The target is a DUF3791 domain-containing protein from Bacteroidales.

Target sequence: MSKETLNIIEYTIALVNEFAKRYGLSEEDSFQYIDKYNGMELINQCYEIMHTLSFSDSVEGMASYCRRNGGAL

Starting antibody Fv, numbered sequentially along each chain: VH: EVQLVESGGGLVQPGGSLRLSCAASGYTYSYAVMNWVRQAPGKGLEWVGDIDFLWDLPNYNQNFKDRFTISRDKSKNTAYLQMNSLRAEDTAVYYCARHSYSPFPPGLQYYWGQGTLVTVSS VL: DIQMTQSPSSLSASVGDRVTITCRASESISYEGTNRVNWFQQKPGKAPKLLIYSNSRLQSGVPSRFSGSGSGTDFTLTISSLQPEDFATYYCHQDLGDLSAFGQGTKVEIK

The two are predicted to dock like this:
């Protein structure tokens, strides 16, 4: 496993957890919500921008993206 | 108050290029989608494409993907439409429009600019 | 690609008439009971104005004679009692996901 891939995985876990805290979800429900509304694809495409933001900004940006894709949060 | 101002329209010859700008002012735009929508004289609205302002993710109507490019400059709060290989049928008013769904309060925020005219003619 | 097909293309009506405009999506656009269909009004020389969002939700400042309904692929804008300021062109629009589409428009004219 490349160092880049490991960094993205670690970032994803942290983002899912911060999203869960922000929206009052379990970590499992946070992951399922983000995945359902194409948020895992966003991480894959935009990691370089995303990991340069604060987690607060990344969480709000993820929430906005998910809302565009039909999410209620 | 959100305001959108398009600029860069004008007269251009077939085969030419033109870059439109949409400058936004007002509340935060980091979490919004900026759209380009055109309307040929006497015709309906046609979605050209959009860009997610935060993620720099453009999307295109397939009819334009090979000739038009959408971009943004986050520091200037401005979206751009680069139009290449222009044809007479590209003559239209070009609008920018900003949309976002808000959960608190729930609703759609959808704002339009005034439009800018592009005329492609010999 | 989701395509939106409006009917009729135009109609003539009198003040006070009930007007119904339909819009059909090429695929279902319902998501968890939410229908991302919007309705816009446009008068000549003006930018479009949002009337109805998310199928049935009235935009602030829009008169209650406008209503939206439908589900799945079939959606309807209704004007319960047409007023002089309602003679305009109306567009349905979907904005779910990474693609957007407008219907071709319905022109409402005075009889």
């Amino acid at each position: 496993m490349s160092k880049e891939t490991l960094n993205i995985i670690e970032y994803t876990i942290a983002l899912v957890n911060e999203f869960a805290k922000r929206y009052g979800l379990s970590e499992e429900d946070s992951f399922q919500y983000i995945d359902k509304y194409n948020g895992m694809e966003l991480i894959n495409q935009c990691y370089e921008i995303m990991h340069t933001l604060s987690f607060s900004d990344s969480v709000e940006g993820m929430a906005s993206y998910c809302r565009r894709n039909g999410g209620a949060l | 108050e959100v305001q959108l101002v398009e600029s860069g329209g004008g007269l251009v010859q077939p085969g030419g290029s033109l870059r439109l700008s949409c400058a936004a002012s007002g509340y935060t735009y980091s979490y919004a989608v900026m759209n380009w929508v055109r309307q040929a004289p006497g015709k309906g609205l046609e979605w050209v494409g959009d860009i997610d302002f935060l993620w720099d993710l453009p999307n295109y109507n397939q009819n334009f993907k090979d000739r038009f490019t959408i971009s943004r400059d986050k520091s200037k709060n401005t979206a751009y439409l680069q139009m290449n290989s222009l044809r007479a049928e590209d003559t239209a008013v070009y609008y920018c429009a900003r949309h976002s769904y808000s959960p608190f309060p729930p609703g759609l925020q959808y704002y339009w600019g005034q439009g800018t005219l592009v005329t492609v003619s010999s | 690609d989701i395509q939106m097909t409006q009917s009729p293309s135009s109609l003539s009506a009198s003040v006070g008439d009930r007007v119904t405009i339909t819009c059909r999506a090429s695929e279902s656009i319902s998501y968890e009971g939410t229908n991302r269909v919007n309705w816009f009004q446009q008068k000549p020389g003006k930018a479009p104005k949002l009337l109805i969002y998310s199928n049935s939700r009235l935009q602030s400042g829009v008169p209650s004679r406008f209503s939206g309904s439908g589900s799945g692929t079939d959606f309807t804008l209704t004007i319960s009692s047409l007023q002089p300021e309602d003679f305009a062109t109306y567009y349905c629009h979907q904005d779910l996901g990474d693609l957007s589409a407008f219907g071709q428009g319905t022109k409402v004219e005075i009889k």

All structures and outcomes here are computed predictions, not measurements.

Q: In your opinion, does heavy V33F/L54V push predicted affinity up or down?

A: Down, sharply. In the parent, heavy Val33 rests against target Arg68, and heavy Leu54 grazes target Ile49, Leu53 and Gly61. The candidate cannot be placed reliably. Phenylalanine may crowd target Arg68, but neither mutation is tested alone.

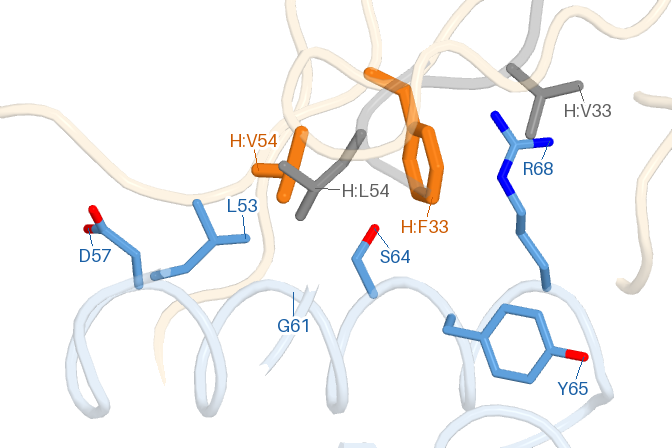
Heavy V33F/L54V near target Leu53, Gly61 and Arg68, with old side chains gray, new ones orange and target residues blue. Each close-up shows one of several predicted models, with close polar atoms joined by dashes; the description keeps to bonds found in a majority of the models.

Q: How would you expect light R36F to affect complex formation?

A: It is predicted to be strongly disfavoured. Light Arg36 hydrogen-bonds to the backbone of target Arg67, which a phenyl ring cannot do. That loss may matter in this parent, though there is no dependable structure of the candidate to check.

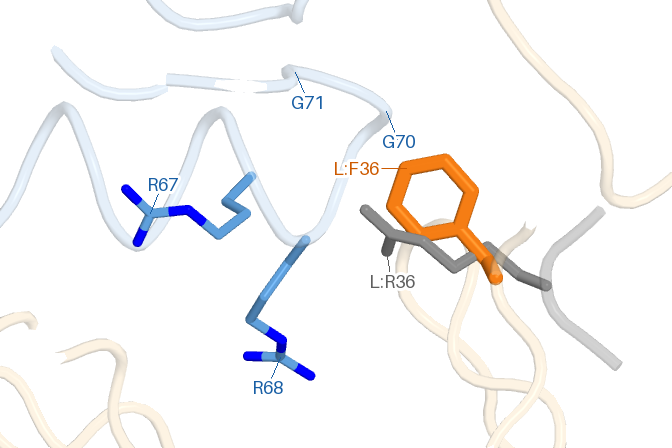
Light R36F near target Arg67 and Gly70.

Q: Does the light L96H candidate outperform the parent in predicted binding?

A: No, it underperforms. Light Leu96 only brushes target Arg68, Asn69 and Gly70, and the histidine's placement is uncertain, so the contacts leave the decline unexplained.

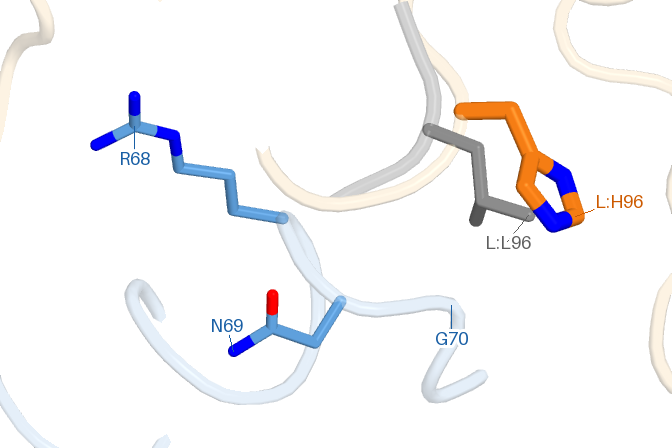
Light L96H near target Arg68, Asn69 and Gly70.

Q: Is the candidate with heavy S30K and light D98G predicted to be the better binder?

A: Yes, predicted better, and it becomes the parent. Heavy Ser30 has no lasting contact, whereas lysine forms a salt bridge with target Asp57. Light position 98 stays marginal beside target Arg68. The new charge pair plausibly outweighs lost contacts with target Tyr65 and Arg68, although either mutation could contribute.

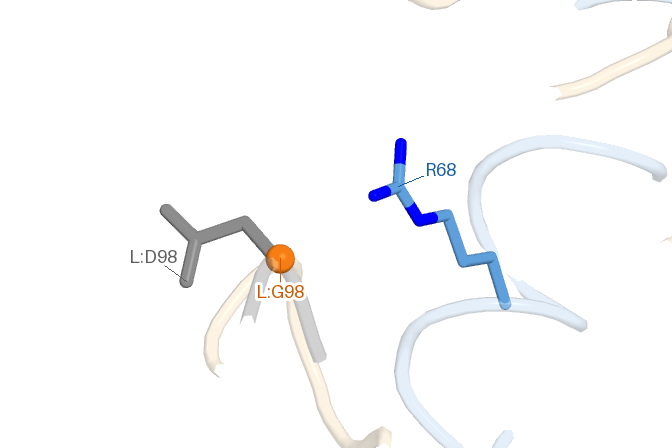
Light D98G near target Arg68.

Q: Is the predicted effect of light Y31S/R36F/G98N on affinity enhancing, neutral or detrimental?

A: Enhancing, and all three carry forward. Light position 31 trades packing against target Tyr37 for packing and a backbone hydrogen bond at target Gly70. Light Phe36 gives up the bond to target Arg67 and also settles against that glycine, while light Asn98 remains peripheral. Since R36F alone fares badly, its value appears to depend on its neighbours; perhaps the smaller serine makes room for the ring.

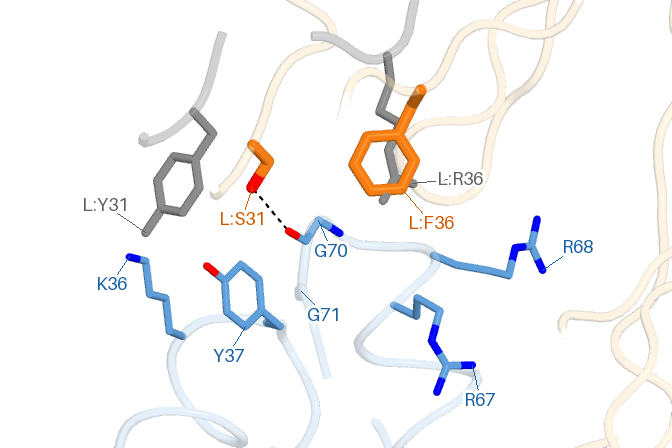
Light Y31S/R36F near target Tyr37, Arg67 and Gly70.

Q: Would heavy D50L with light D95S/L96F strengthen the binder's grip?

A: No, the predicted grip is much weaker. Heavy position 50 loses its salt bridge to target Arg68, although heavy Asp52 picks one up. Light position 95 still skims that arginine, and light position 96 loses its faint contacts. Removing two acids near a positive charge is a likely cost.

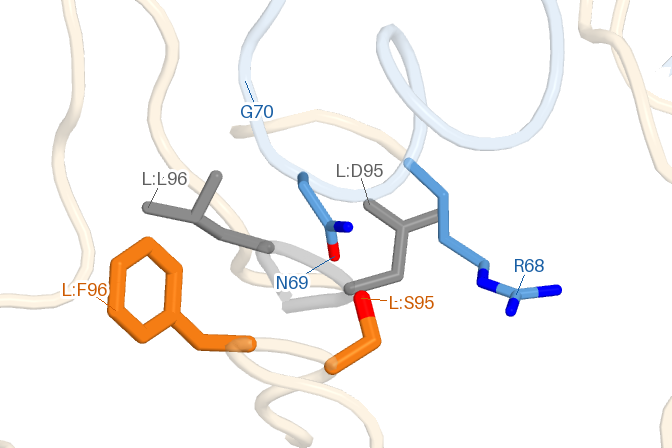
Light D95S/L96F near target Arg68, Asn69 and Gly70.

Q: Would you say heavy W55F moves predicted affinity up or down?

A: Up, giving a new parent. Heavy Trp55 lies against target Leu42, Cys46, Ile49, Met50, Leu53 and Gly61, and hydrogen-bonds to that glycine's backbone. Phenylalanine gives up the bond and target Ile49 but keeps the rest. This largely hydrophobic pocket seems to prefer the smaller, wholly nonpolar ring.

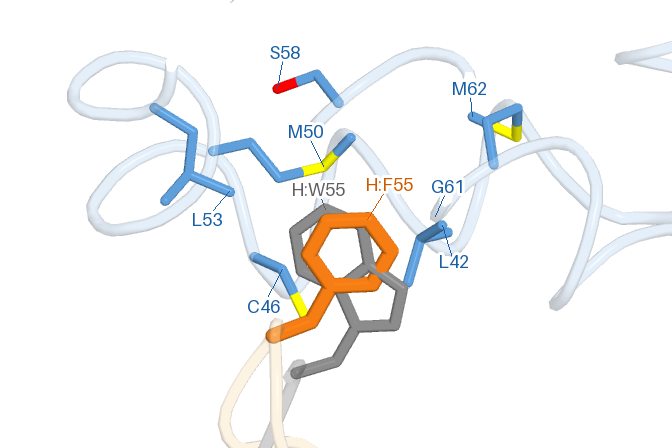
Heavy W55F among target Leu42, Cys46, Met50, Leu53 and Gly61.

Q: What do you predict heavy F55Y does to complex formation?

A: It is predicted to be heavily disfavoured. Tyrosine adds hydrogen bonds to the backbone of target Gly61 and Met62 but loses target Leu53, and heavy Tyr31 loses its backbone bond to target Ser64. The new bonds apparently do not repay the cost of fitting a hydroxyl into this pocket.

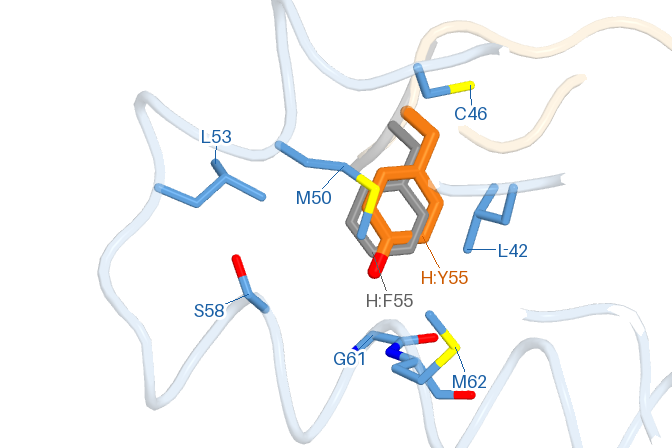
Heavy F55Y near target Leu53, Gly61 and Met62.

Q: Does heavy D56G with light E32D outperform the parent in modelled binding?

A: No, it underperforms badly. Glycine removes the packing of heavy Asp56 against target Ile49, and neighbouring heavy Phe55 loses target Cys46. Light Asp32 keeps glutamate's salt bridge to target Lys36 and hydrogen bond to target Tyr37, but not its packing on that ring. Glycine may loosen the pocket-binding loop, though the two effects are not separated.

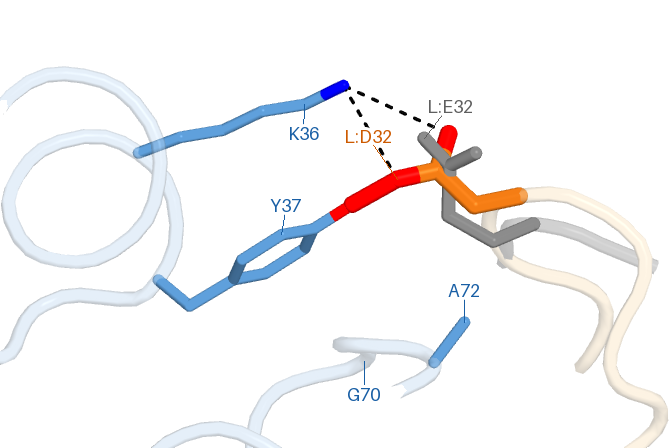
Light E32D near target Lys36 and Tyr37.

Q: Is light E32D/D95H predicted to give the better binder?

A: No, predicted comparable, so the parent stays. Light Asp32 merely rests against target Lys36, without glutamate's salt bridge or its contacts with target Tyr37. Light position 95 still grazes target Arg68. New contacts from heavy Tyr101 to target Arg67 and Arg68 may offset the losses, which include the hold of light Ser31 on target Gly70.

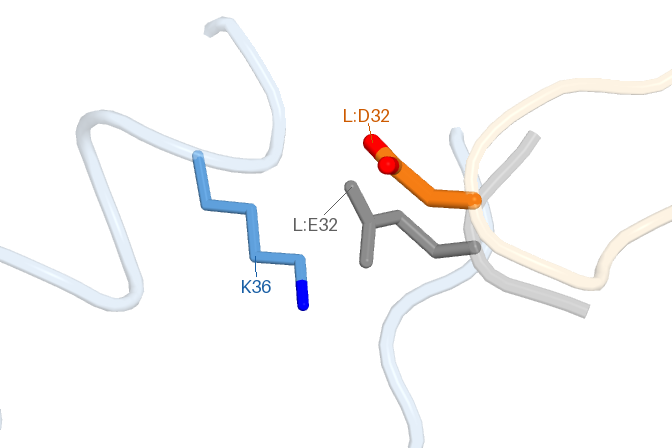
Light E32D near target Lys36, with the old binder overlaid on the new pose.

Q: How would you classify the computed effect of heavy K30T with light N98K on affinity: enhancing, neutral or detrimental?

A: Strongly detrimental. Threonine forfeits the salt bridge from heavy Lys30 to target Asp57, and heavy Tyr31 also loses that aspartate. Light position 98 has only glancing contacts before and after, but now puts a positive charge near target Arg68. Either charge change could hurt.

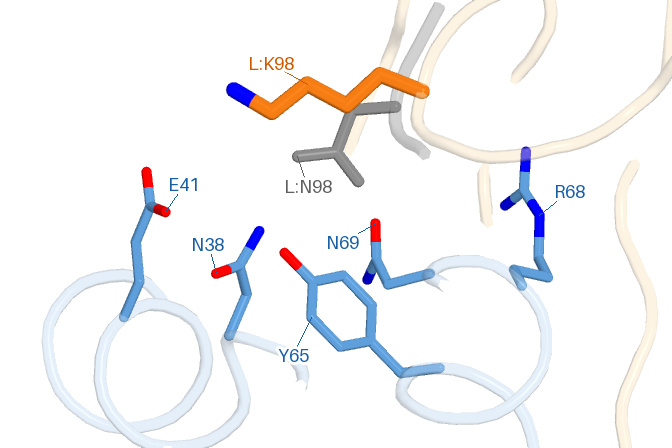
Light N98K near target Tyr65, Arg68 and Asn69.

Q: Would heavy F104E with light E32D tighten the hold on the target?

A: Yes, predicted binding strengthens, and both mutations are kept. Heavy position 104 has no stable contact either way, and light Asp32 retains only the hydrogen bond to target Tyr37. Target Arg68 exchanges packing with heavy Val33 for heavy Tyr101 and gains a bond to the backbone of light Gly97. The mutated residues' own contacts do not explain the gain.

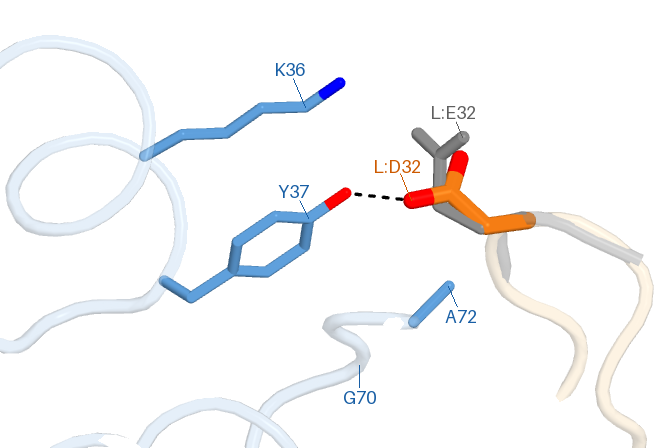
Light E32D near target Lys36 and Tyr37.

Q: In your view, does heavy D56M send predicted affinity up or down?

A: Down. Heavy Asp56 sits against target Ile49, which methionine hardly reaches, although heavy Leu54 gains contact with target Asp57. Aspartate may suit the loop's shape better than a longer, greasier side chain.

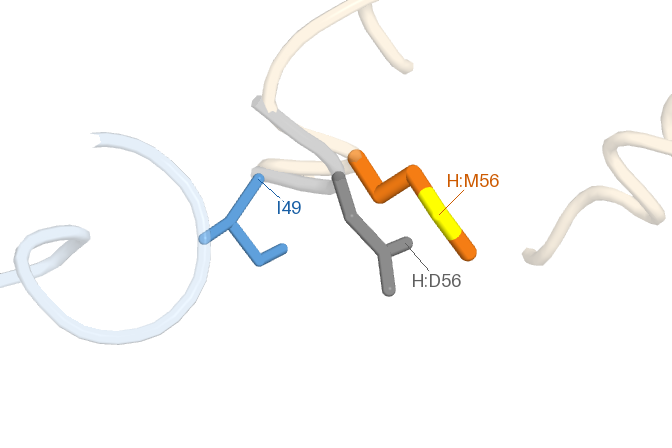
Heavy D56M beside target Ile49.

Q: What outcome do you predict for complex formation with heavy F55N and light S31N?

A: It is predicted to be greatly disfavoured. The binder sits differently: heavy Asn55 leaves the hydrophobic pocket and hydrogen-bonds to target Asn69, while light Asn31 loses serine's contacts with target Gly70. A small polar residue probably cannot replace the aromatic anchor, though both mutations may contribute.

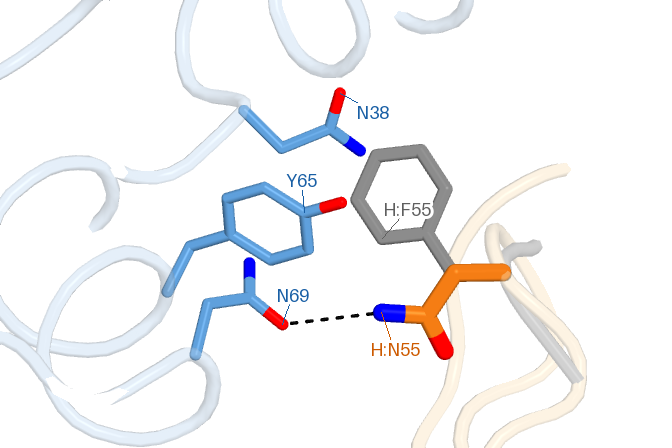
Heavy F55N near target Tyr65 and Asn69, with the old binder overlaid on the new pose.

Q: Is heavy D50V/F55L expected to outperform the parent at binding?

A: No, it underperforms. Heavy Val50 cannot keep the salt bridge to target Arg68, which again pairs with heavy Asp52. Of phenylalanine's pocket contacts, heavy Leu55 keeps only target Leu42. Both losses plausibly count.

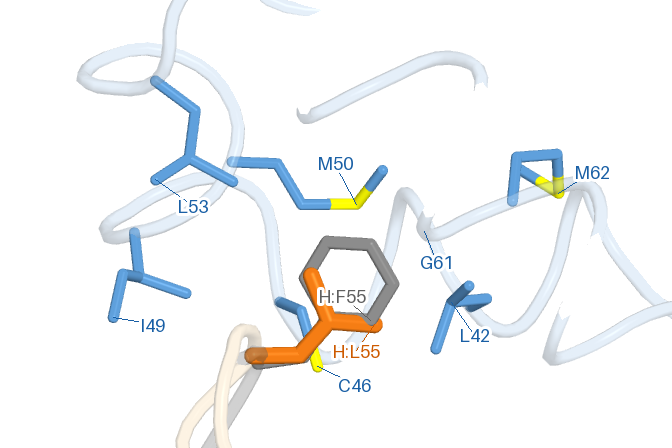
Heavy F55L near target Leu42, Cys46, Met50 and Leu53.

The best design carries heavy S30K/W55F/F104E and light Y31S/E32D/R36F/D98N, and is predicted to bind far better than the start, with a confidently modelled interface.

Final sequence: VH: EVQLVESGGGLVQPGGSLRLSCAASGYTYKYAVMNWVRQAPGKGLEWVGDIDFLFDLPNYNQNFKDRFTISRDKSKNTAYLQMNSLRAEDTAVYYCARHSYSPEPPGLQYYWGQGTLVTVSS VL: DIQMTQSPSSLSASVGDRVTITCRASESISSDGTNFVNWFQQKPGKAPKLLIYSNSRLQSGVPSRFSGSGSGTDFTLTISSLQPEDFATYYCHQDLGNLSAFGQGTKVEIK

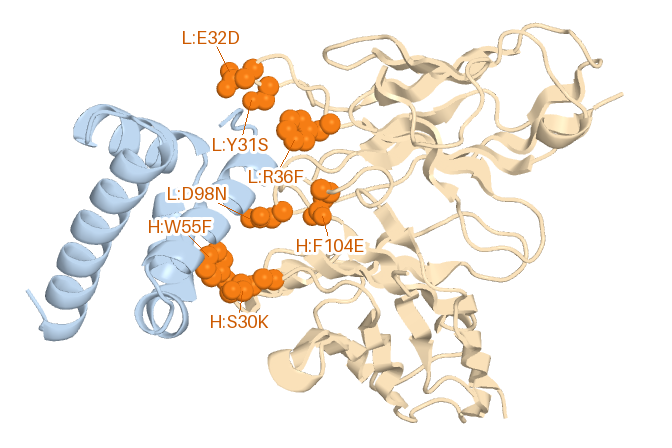
The final complex, with the target pale blue, the binder pale orange and side chains that differ from the start as orange spheres.

The predictions favour phenylalanine at heavy 55, in the pocket of target Leu42, Cys46, Met50, Leu53 and Gly61, with heavy Asp56 against target Ile49. On the less direct evidence of combined mutations, they favour two charge pairs: heavy Lys30 with target Asp57, and heavy Asp50 with target Arg68, which heavy Tyr101 and light Gly97 also hold. They also favour a small polar light Ser31 together with aromatic light Phe36 at target Gly70.

They argue against polar side chains in the pocket, even with added hydrogen bonds, and against breaking either charge pair, replacing heavy Asp56 or light Leu96, or introducing light Phe36 alone.